# Side-chain swaps in a nanobody against a MerR-type HTH protein

The surface covered by this nanobody was a patch of helices and adjoining loops in the N-terminal half of its target, an HTH merR-type domain-containing protein from Pseudomonadota. Every structure and binding effect described here came from computational prediction, and none was measured.

Target sequence: MTFTERELVETVGAITLRQLRLWVRRGWVVPAQGENGPVFDEADVARACLVCQLRCDMNVNDDAVPVVLALIDQLHGIRQELKAILGAIGDQPGDIRQRIRSAYRARGAAPE

Starting nanobody: EVQLVESGGGLVQAGGSLRLSCVASGITLSTDAMAWYRQPPGNERDWVATIGDGSARYADSVKGRFTVSRDNAKNTLYLQMNSLEPEDTATYYCWDVTNNIWGQGTLVTVSS

The predicted pose of the binder on its target:
Amino acid sequence: MTFTERELVETVGAITLRQLRLWVRRGWVVPAQGENGPVFDEADVARACLVCQLRCDMNVNDDAVPVVLALIDQLHGIRQELKAILGAIGDQPGDIRQRIRSAYRARGAAPE
Amino acid sequence: EVQLVESGGGLVQAGGSLRLSCVASGITLSTDAMAWYRQPPGNERDWVATIGDGSARYADSVKGRFTVSRDNAKNTLYLQMNSLEPEDTATYYCWDVTNNIWGQGTLVTVSS
Repeated sequence: MTFTERELVETVGAITLRQLRLWVRRGWVVPAQGENGPVFDEADVARACLVCQLRCDMNVNDDAVPVVLALIDQLHGIRQELKAILGAIGDQPGDIRQRIRSAYRARGAAPE
Repeated sequence: EVQLVESGGGLVQAGGSLRLSCVASGITLSTDAMAWYRQPPGNERDWVATIGDGSARYADSVKGRFTVSRDNAKNTLYLQMNSLEPEDTATYYCWDVTNNIWGQGTLVTVSS
């Protein structure tokens, strides 16, 4: 599903068109380019909501917004990698999975 | 696990009323931007209503007939639909816009 600038603003009433355009210019929201202007997917809309929370609710200054966005992107990337690793482990035979689980718990109980 | 589960759909006569529920688990709806969308048979999803922290917004086609509300104690989003018309026949979806999570949908059929 894709959204125009107007549809995004109507869906997320807390965001003005001027704010959205500023955030796009600053690279905080990065939509695709359509025939009649920028088009936003669902992830872009969620990101615009996040930027609004940072600016409006938490009063995060302009220099910090891209830092917070980058950290959140890194966290999502780490979560995806963990899901992939757990999936690969889950594909192993039960004796292998049990050995991995035991080794993991032993490392968790050990200092550093 | 994070889920949105819609319920309350069914068959209703034109002019009737129906209340949809969207129950969240694994997240707190609290002040999230929440939306209702609907997908008529063979058509694309259309925006119906959005509720934010302090206000609700509605598509022109449902203004005065539909009311979106939220009960934070029950972690539930509601859509009250009155004066239903055959054109309101669709699968209705709730969307947590802030977290970008969709429910599975509930079918509403309005017969003439």

Numbering runs sequentially along each chain, without an antibody scheme. At the start, the binder's Trp95 lay against the target's Phe3, Thr11, Glu42 and Val45. Binder residues Tyr37 and Thr50 hydrogen-bonded to target Thr11, Arg57 to Glu10, and Trp102 to Glu42. Each mutant was compared with the parent, meaning the best design up to that point. All swaps were in the binder.

## Arg57Ser and Trp95Leu

The double mutant's predicted affinity decreased. Arg57 in CDR2 had bonded to the backbone of target Glu10, while Trp95 in CDR3 had covered a largely nonpolar patch. Both replacements were smaller, and the mutant had no reliable pose, so neither could be blamed alone.

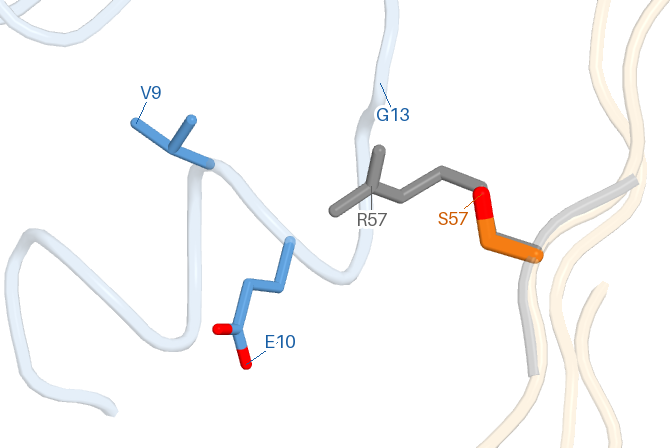
Arg57Ser overlaid on the parent's pose near target Val9, Glu10 and Gly13, with the old side chain gray, the new one orange and target residues blue. Dashes in these pictures mark polar contacts in a single prediction; the text goes by what most predictions agree on, which may be fewer bonds.

## Thr50His

Per the model, binding after Thr50His moved downward. Thr50 in CDR2 had nestled against target Thr11 and hydrogen-bonded to its backbone. The mutant could not be placed with confidence, perhaps because an imidazole ring could not reproduce that short-range fit.

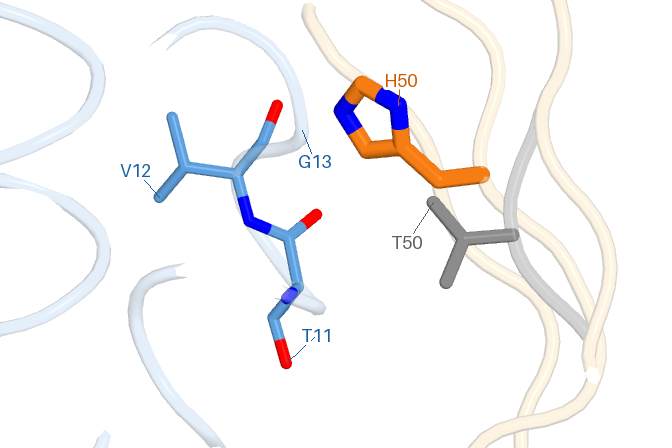
Thr50His beside target Thr11, Val12 and Gly13.

## Trp95Arg

Trp95Arg gave a worse predicted binder, with no dependable pose. Arginine might have paired with target Glu42, but it probably made a poor substitute for the broad indole lying against Phe3 and Val45.

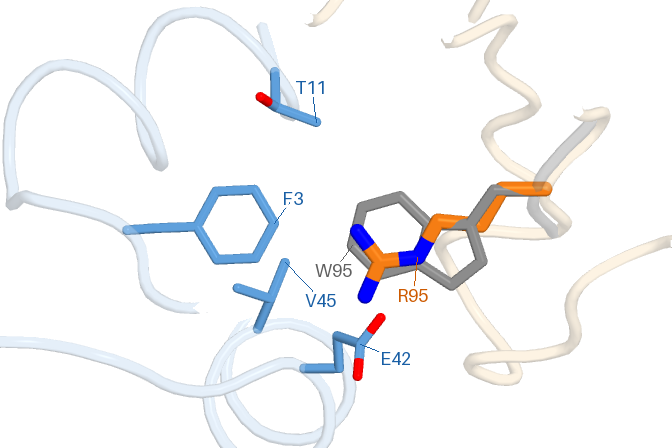
Trp95Arg overlaid on the parent's pose, with target Phe3, Thr11, Glu42 and Val45.

## Trp95Tyr

The Trp95Tyr mutant was expected to be less able to bind. Tyrosine kept an aromatic ring, yet the binding mode became uncertain, suggesting that this patch needed tryptophan's particular size and shape.

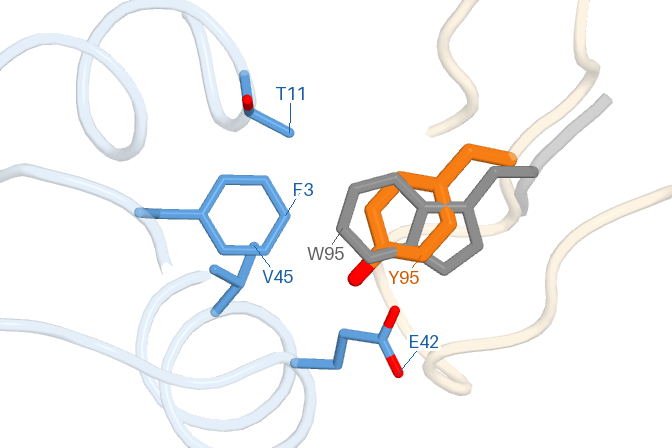
Trp95Tyr among target Phe3, Thr11, Glu42 and Val45.

## Thr50Lys, Arg57Met and Asn100Tyr

This mutant's computed affinity fell. The swaps removed the side chains bonding to the target backbone at Thr11 and Glu10, and put a bulky ring where CDR3's Asn100 had met target Glu42. No clear pose emerged to separate their effects.

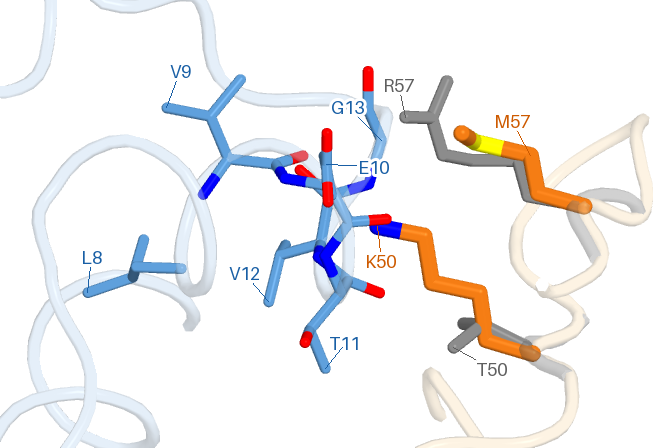
Arg57Met and Thr50Lys overlaid on the parent's pose, along target Leu8 through Gly13.

## Asn100Lys

Modelled binding went down after Asn100Lys. Asn100 had rested against target Glu42, so a positive charge looked complementary, but the mutant's placement was unreliable. The contacts did not explain the loss.

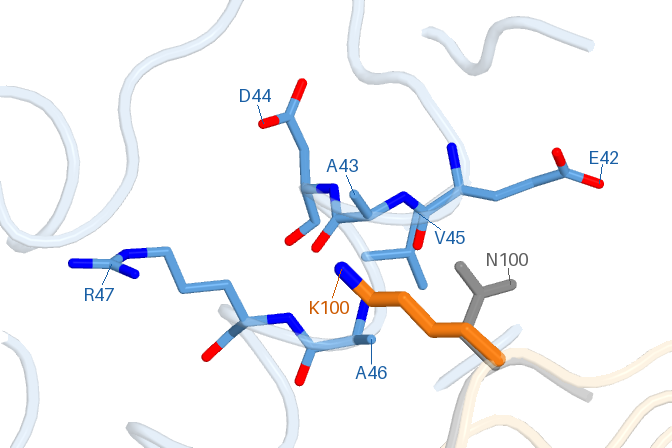
Asn100Lys overlaid on the parent's pose, near target Glu42 through Arg47.

## Ala33Phe and Arg57Thr

Ala33Phe with Arg57Thr made a better predicted binder, which became the parent. Ala33 in CDR1 had made no steady contact, whereas Phe33 reached target Val12, Ala14, Cys49 and Gln53. Thr57 gave up the hydrogen bond to target Glu10 and only grazed that region.

Elsewhere, the binder's Thr31 gained a backbone hydrogen bond to target Gln53, and its Tyr37 and Trp47 settled against Thr11. Covering a mostly hydrophobic patch plausibly drove the gain, although neither swap was tested alone.

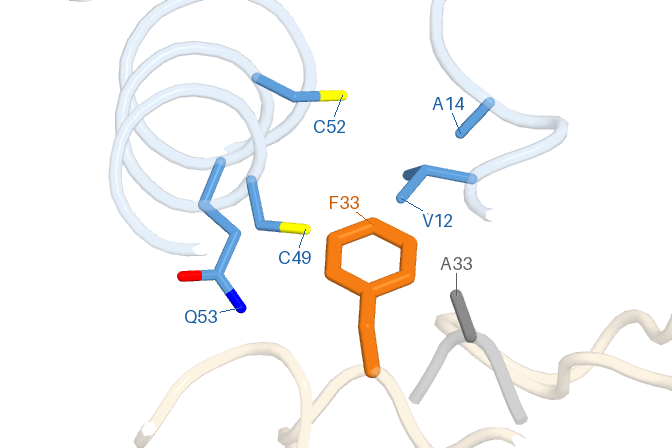
Ala33Phe with target Val12, Ala14, Cys49, Cys52 and Gln53.

## Val97Phe and Asn100Ser

These swaps were predicted to leave the nanobody far less able to bind. In the parent, Val97 of CDR3 touched target Cys49 and Asn100 touched Glu42. The mutant had no trustworthy pose; a rigid ring may have crowded position 97, though the serine could also have contributed.

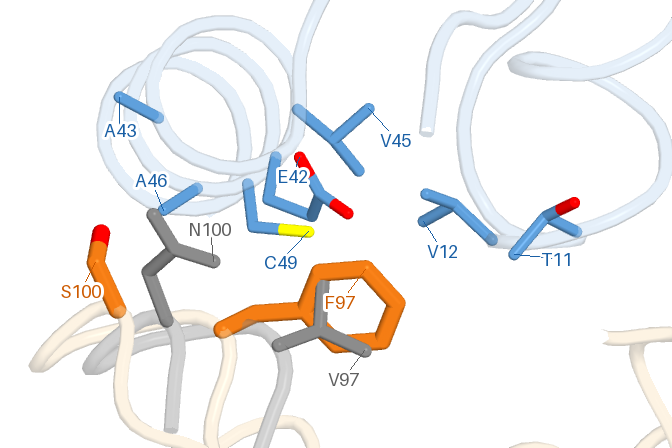
Val97Phe and Asn100Ser near target Val12, Glu42, Val45 and Cys49.

## Thr31Ser and Phe33Asp

Predicted affinity dropped for this pair, and the pose became doubtful. Serine could in principle have kept Thr31's backbone bond to target Gln53. The likelier culprit was Asp33, which offered a carboxylate to the nonpolar patch around target Val12 and Cys49.

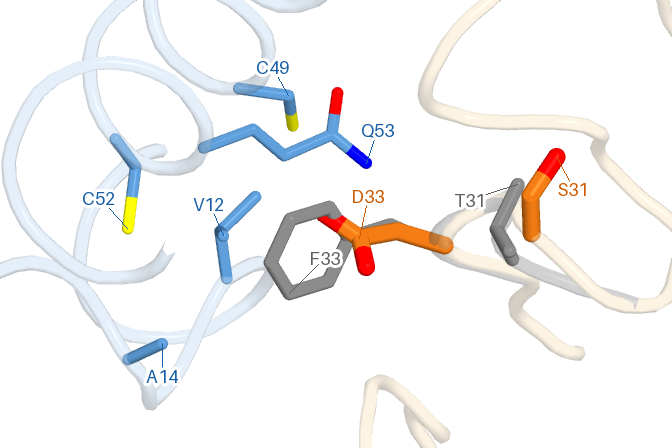
Phe33Asp and Thr31Ser overlaid on the parent's pose, with target Val12, Ala14, Cys49, Cys52 and Gln53.

## Val97Asp and Asn100Tyr

According to the model, binding moved sharply downward, and no credible pose remained. Aspartate replaced the hydrophobic contact with target Cys49 with a charge that would probably be costly to bury. The tyrosine, replacing Asn100 beside target Glu42, may have added to the damage.

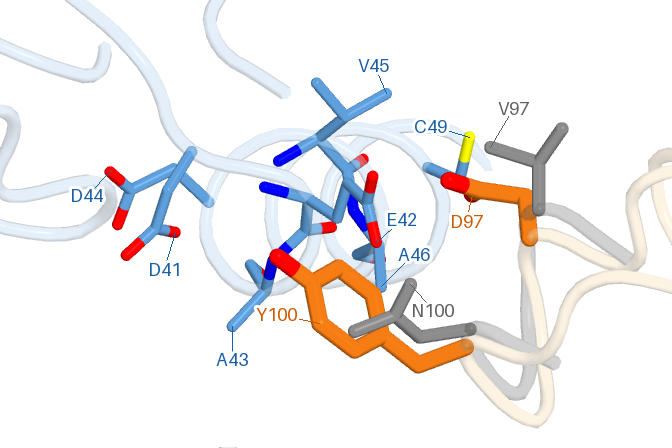
Val97Asp and Asn100Tyr overlaid on the parent's pose, near target Asp41 through Ala46 and Cys49.

## Asp32Asn

Asp32Asn brought essentially no change in predicted binding, and the parent was kept. Neither side chain at this CDR1 position steadily contacted the target, which probably explained why the charge mattered so little.

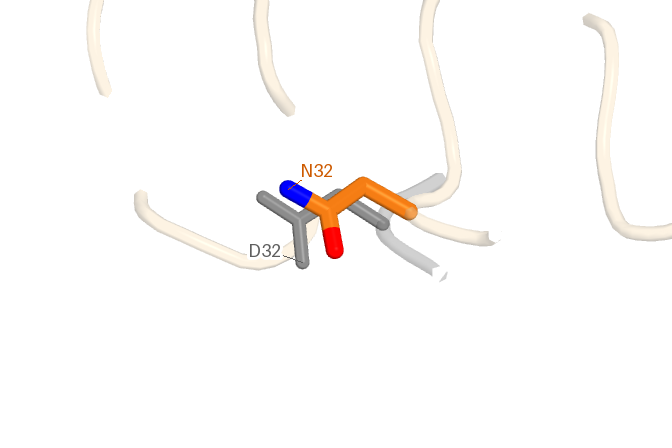
Asp32Asn, with no target residue close enough to be drawn.

## Leu29Ile and Phe33Leu

This mutant was expected to bind about as well as the parent, and was not carried forward. Position 29 stayed clear of the target. Leu33 kept target Val12 and Cys49 but lost Ala14 and Gln53. The binder's Thr31 also lost its bond to Gln53, and Tyr37 and Val97 lost their packing against Thr11 and Cys49, respectively. Hydrophobic cover of Val12 and Cys49 may have mattered more than aromaticity.

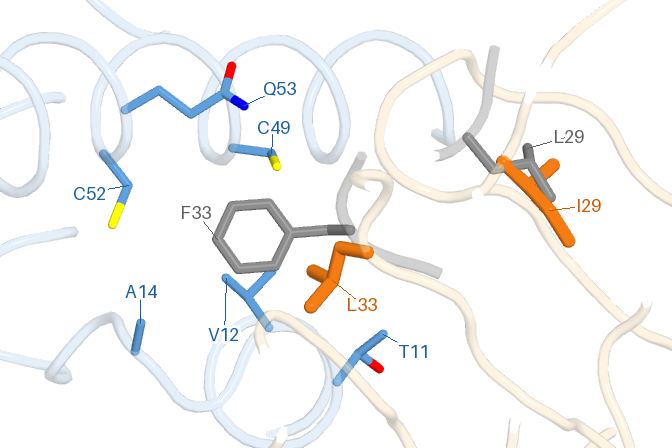
Phe33Leu and Leu29Ile, with target residues including Val12, Ala14, Cys49 and Gln53.

## Val97Ile

The Val97Ile mutant's computed affinity increased, making it the new parent. Isoleucine kept valine's contact with target Cys49 and also reached Val45. One extra carbon apparently filled nonpolar space along the target helix.

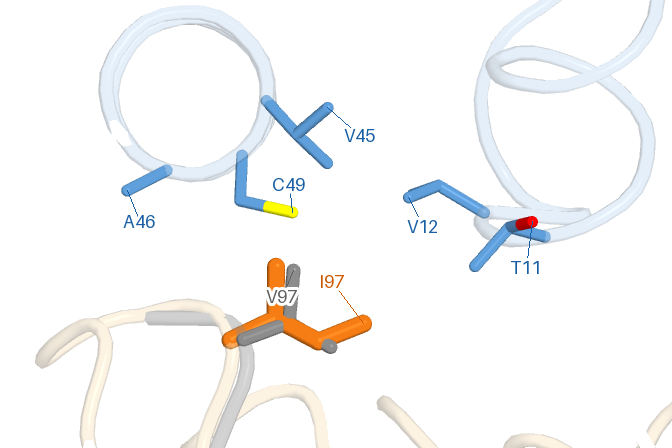
Val97Ile among target Thr11, Val12, Val45, Ala46 and Cys49.

## Asn100Arg

Modelled binding after Asn100Arg moved neither up nor down to any real degree, so Asn100 stayed. Arginine left target Glu42 for Ala43, Ala46 and His76, and the binder's Ile97 picked up Ala46. These extra contacts brought no clear benefit. Since lysine had hurt an earlier parent, positive charge here seemed to offer little.

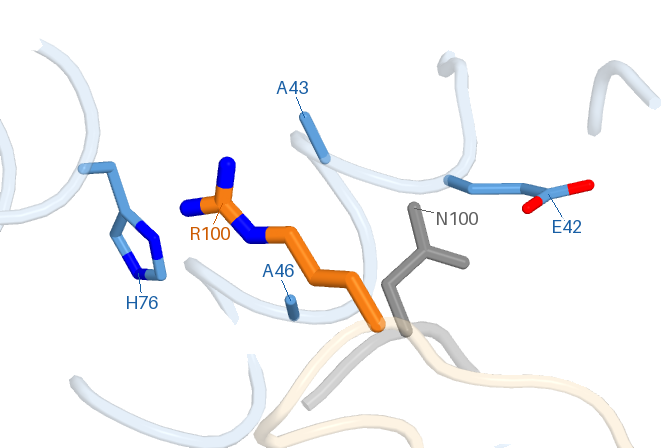
Asn100Arg with target Glu42, Ala43, Ala46 and His76.

## Ser30Gly and Asp53Ser

Ser30Gly with Asp53Ser yielded a better predicted binder and the next parent. Position 30 in CDR1 made no steady contact before or after. Asp53 in CDR2 had made none either, but Ser53 brushed the target's Asp57. Relief of repulsion between the aspartates was a plausible reason, though glycine might also have helped by altering its loop.

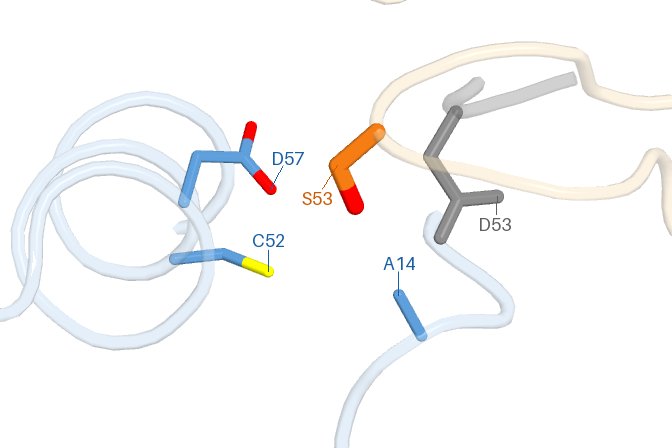
Asp53Ser near target Ala14, Cys52 and Asp57.

## Thr31Ile, Ile97Met and Thr98Asn

Together these were predicted to leave the nanobody better able to bind, and all were kept. Ile31 lost the backbone bond to target Gln53, but Asn98 in CDR3 hydrogen-bonded to that residue, which Thr98 had only skimmed. Met97 kept target Cys49 and traded Val45 for Thr11 and Val12. Its flexible, nonpolar chain may have suited the space between those target segments, but no swap could be credited individually.

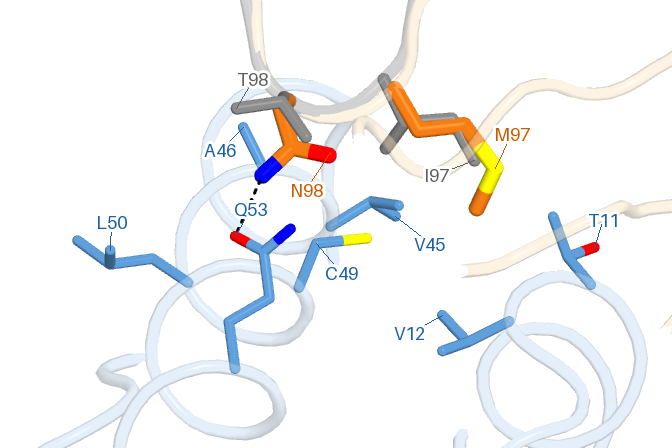
Ile97Met and Thr98Asn with target residues including Thr11, Val12, Val45, Cys49 and Gln53.

## Ile31Leu, Thr50Val and Met97Gln

Predicted affinity decreased steeply for this mutant, whose pose could not be resolved. Ile31 had been peripheral, so the other swaps were stronger suspects. Valine lacked the hydroxyl that Thr50 could offer the backbone of target Thr11, and glutamine put a polar amide where Met97 had met target Val12 and Cys49.

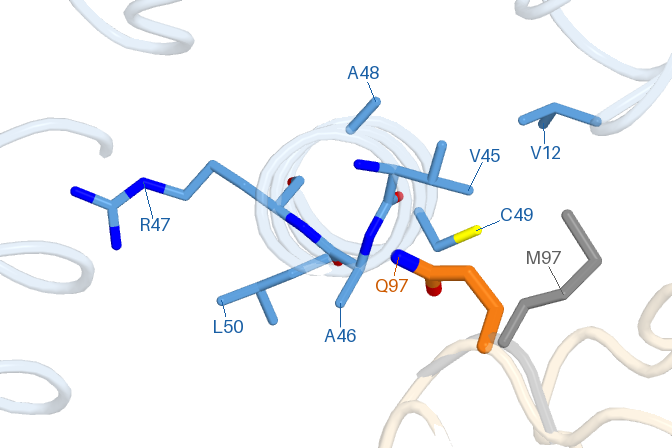
Met97Gln overlaid on the parent's pose, near target Val12 and Val45 through Leu50.

## The resulting design

The best design carried Ser30Gly, Thr31Ile, Ala33Phe, Asp53Ser, Arg57Thr, Val97Met and Thr98Asn. It was predicted to bind far better than the starting nanobody, with a confidently modelled interface.

Final sequence: EVQLVESGGGLVQAGGSLRLSCVASGITLGIDFMAWYRQPPGNERDWVATIGSGSATYADSVKGRFTVSRDNAKNTLYLQMNSLEPEDTATYYCWDMNNNIWGQGTLVTVSS

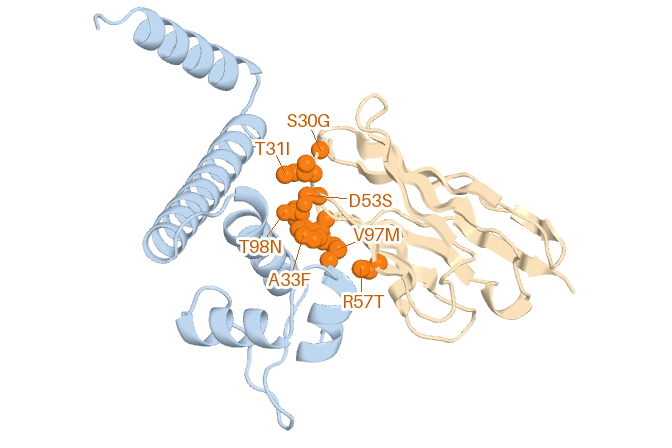
The final complex, with the target pale blue, the binder pale orange and side chains differing from the start as orange spheres.

## What this target wanted from a binder

The predictions favored hydrophobic cover over the target's Val12 and Cys49, supplied by binder positions 33 and 97. Phenylalanine or leucine served at 33, while isoleucine and then methionine suited 97. Mutants with aspartate at either position, or phenylalanine or glutamine at 97, fared worse, though always alongside other swaps.

The model also favored keeping the binder's Trp95 against target Phe3, Glu42 and Val45, and its Thr50 bonded to the backbone of Thr11. Every mutant that replaced either lost ground. The framework completed the interface, with Tyr37, Arg45, Trp47 and Trp102 engaging target Met1, Glu10, Thr11 and Glu42, although those binder positions were never varied.

At the edges, the preferred side chains were small, neutral and polar: binder Ser53 hydrogen-bonded to target Asp57 in the final model, and Asn98 to target Gln53. The predictions argued against an acid facing Asp57, and gave no reason to add positive charge at binder positions 95 or 100 merely because the target's Glu42 lay nearby.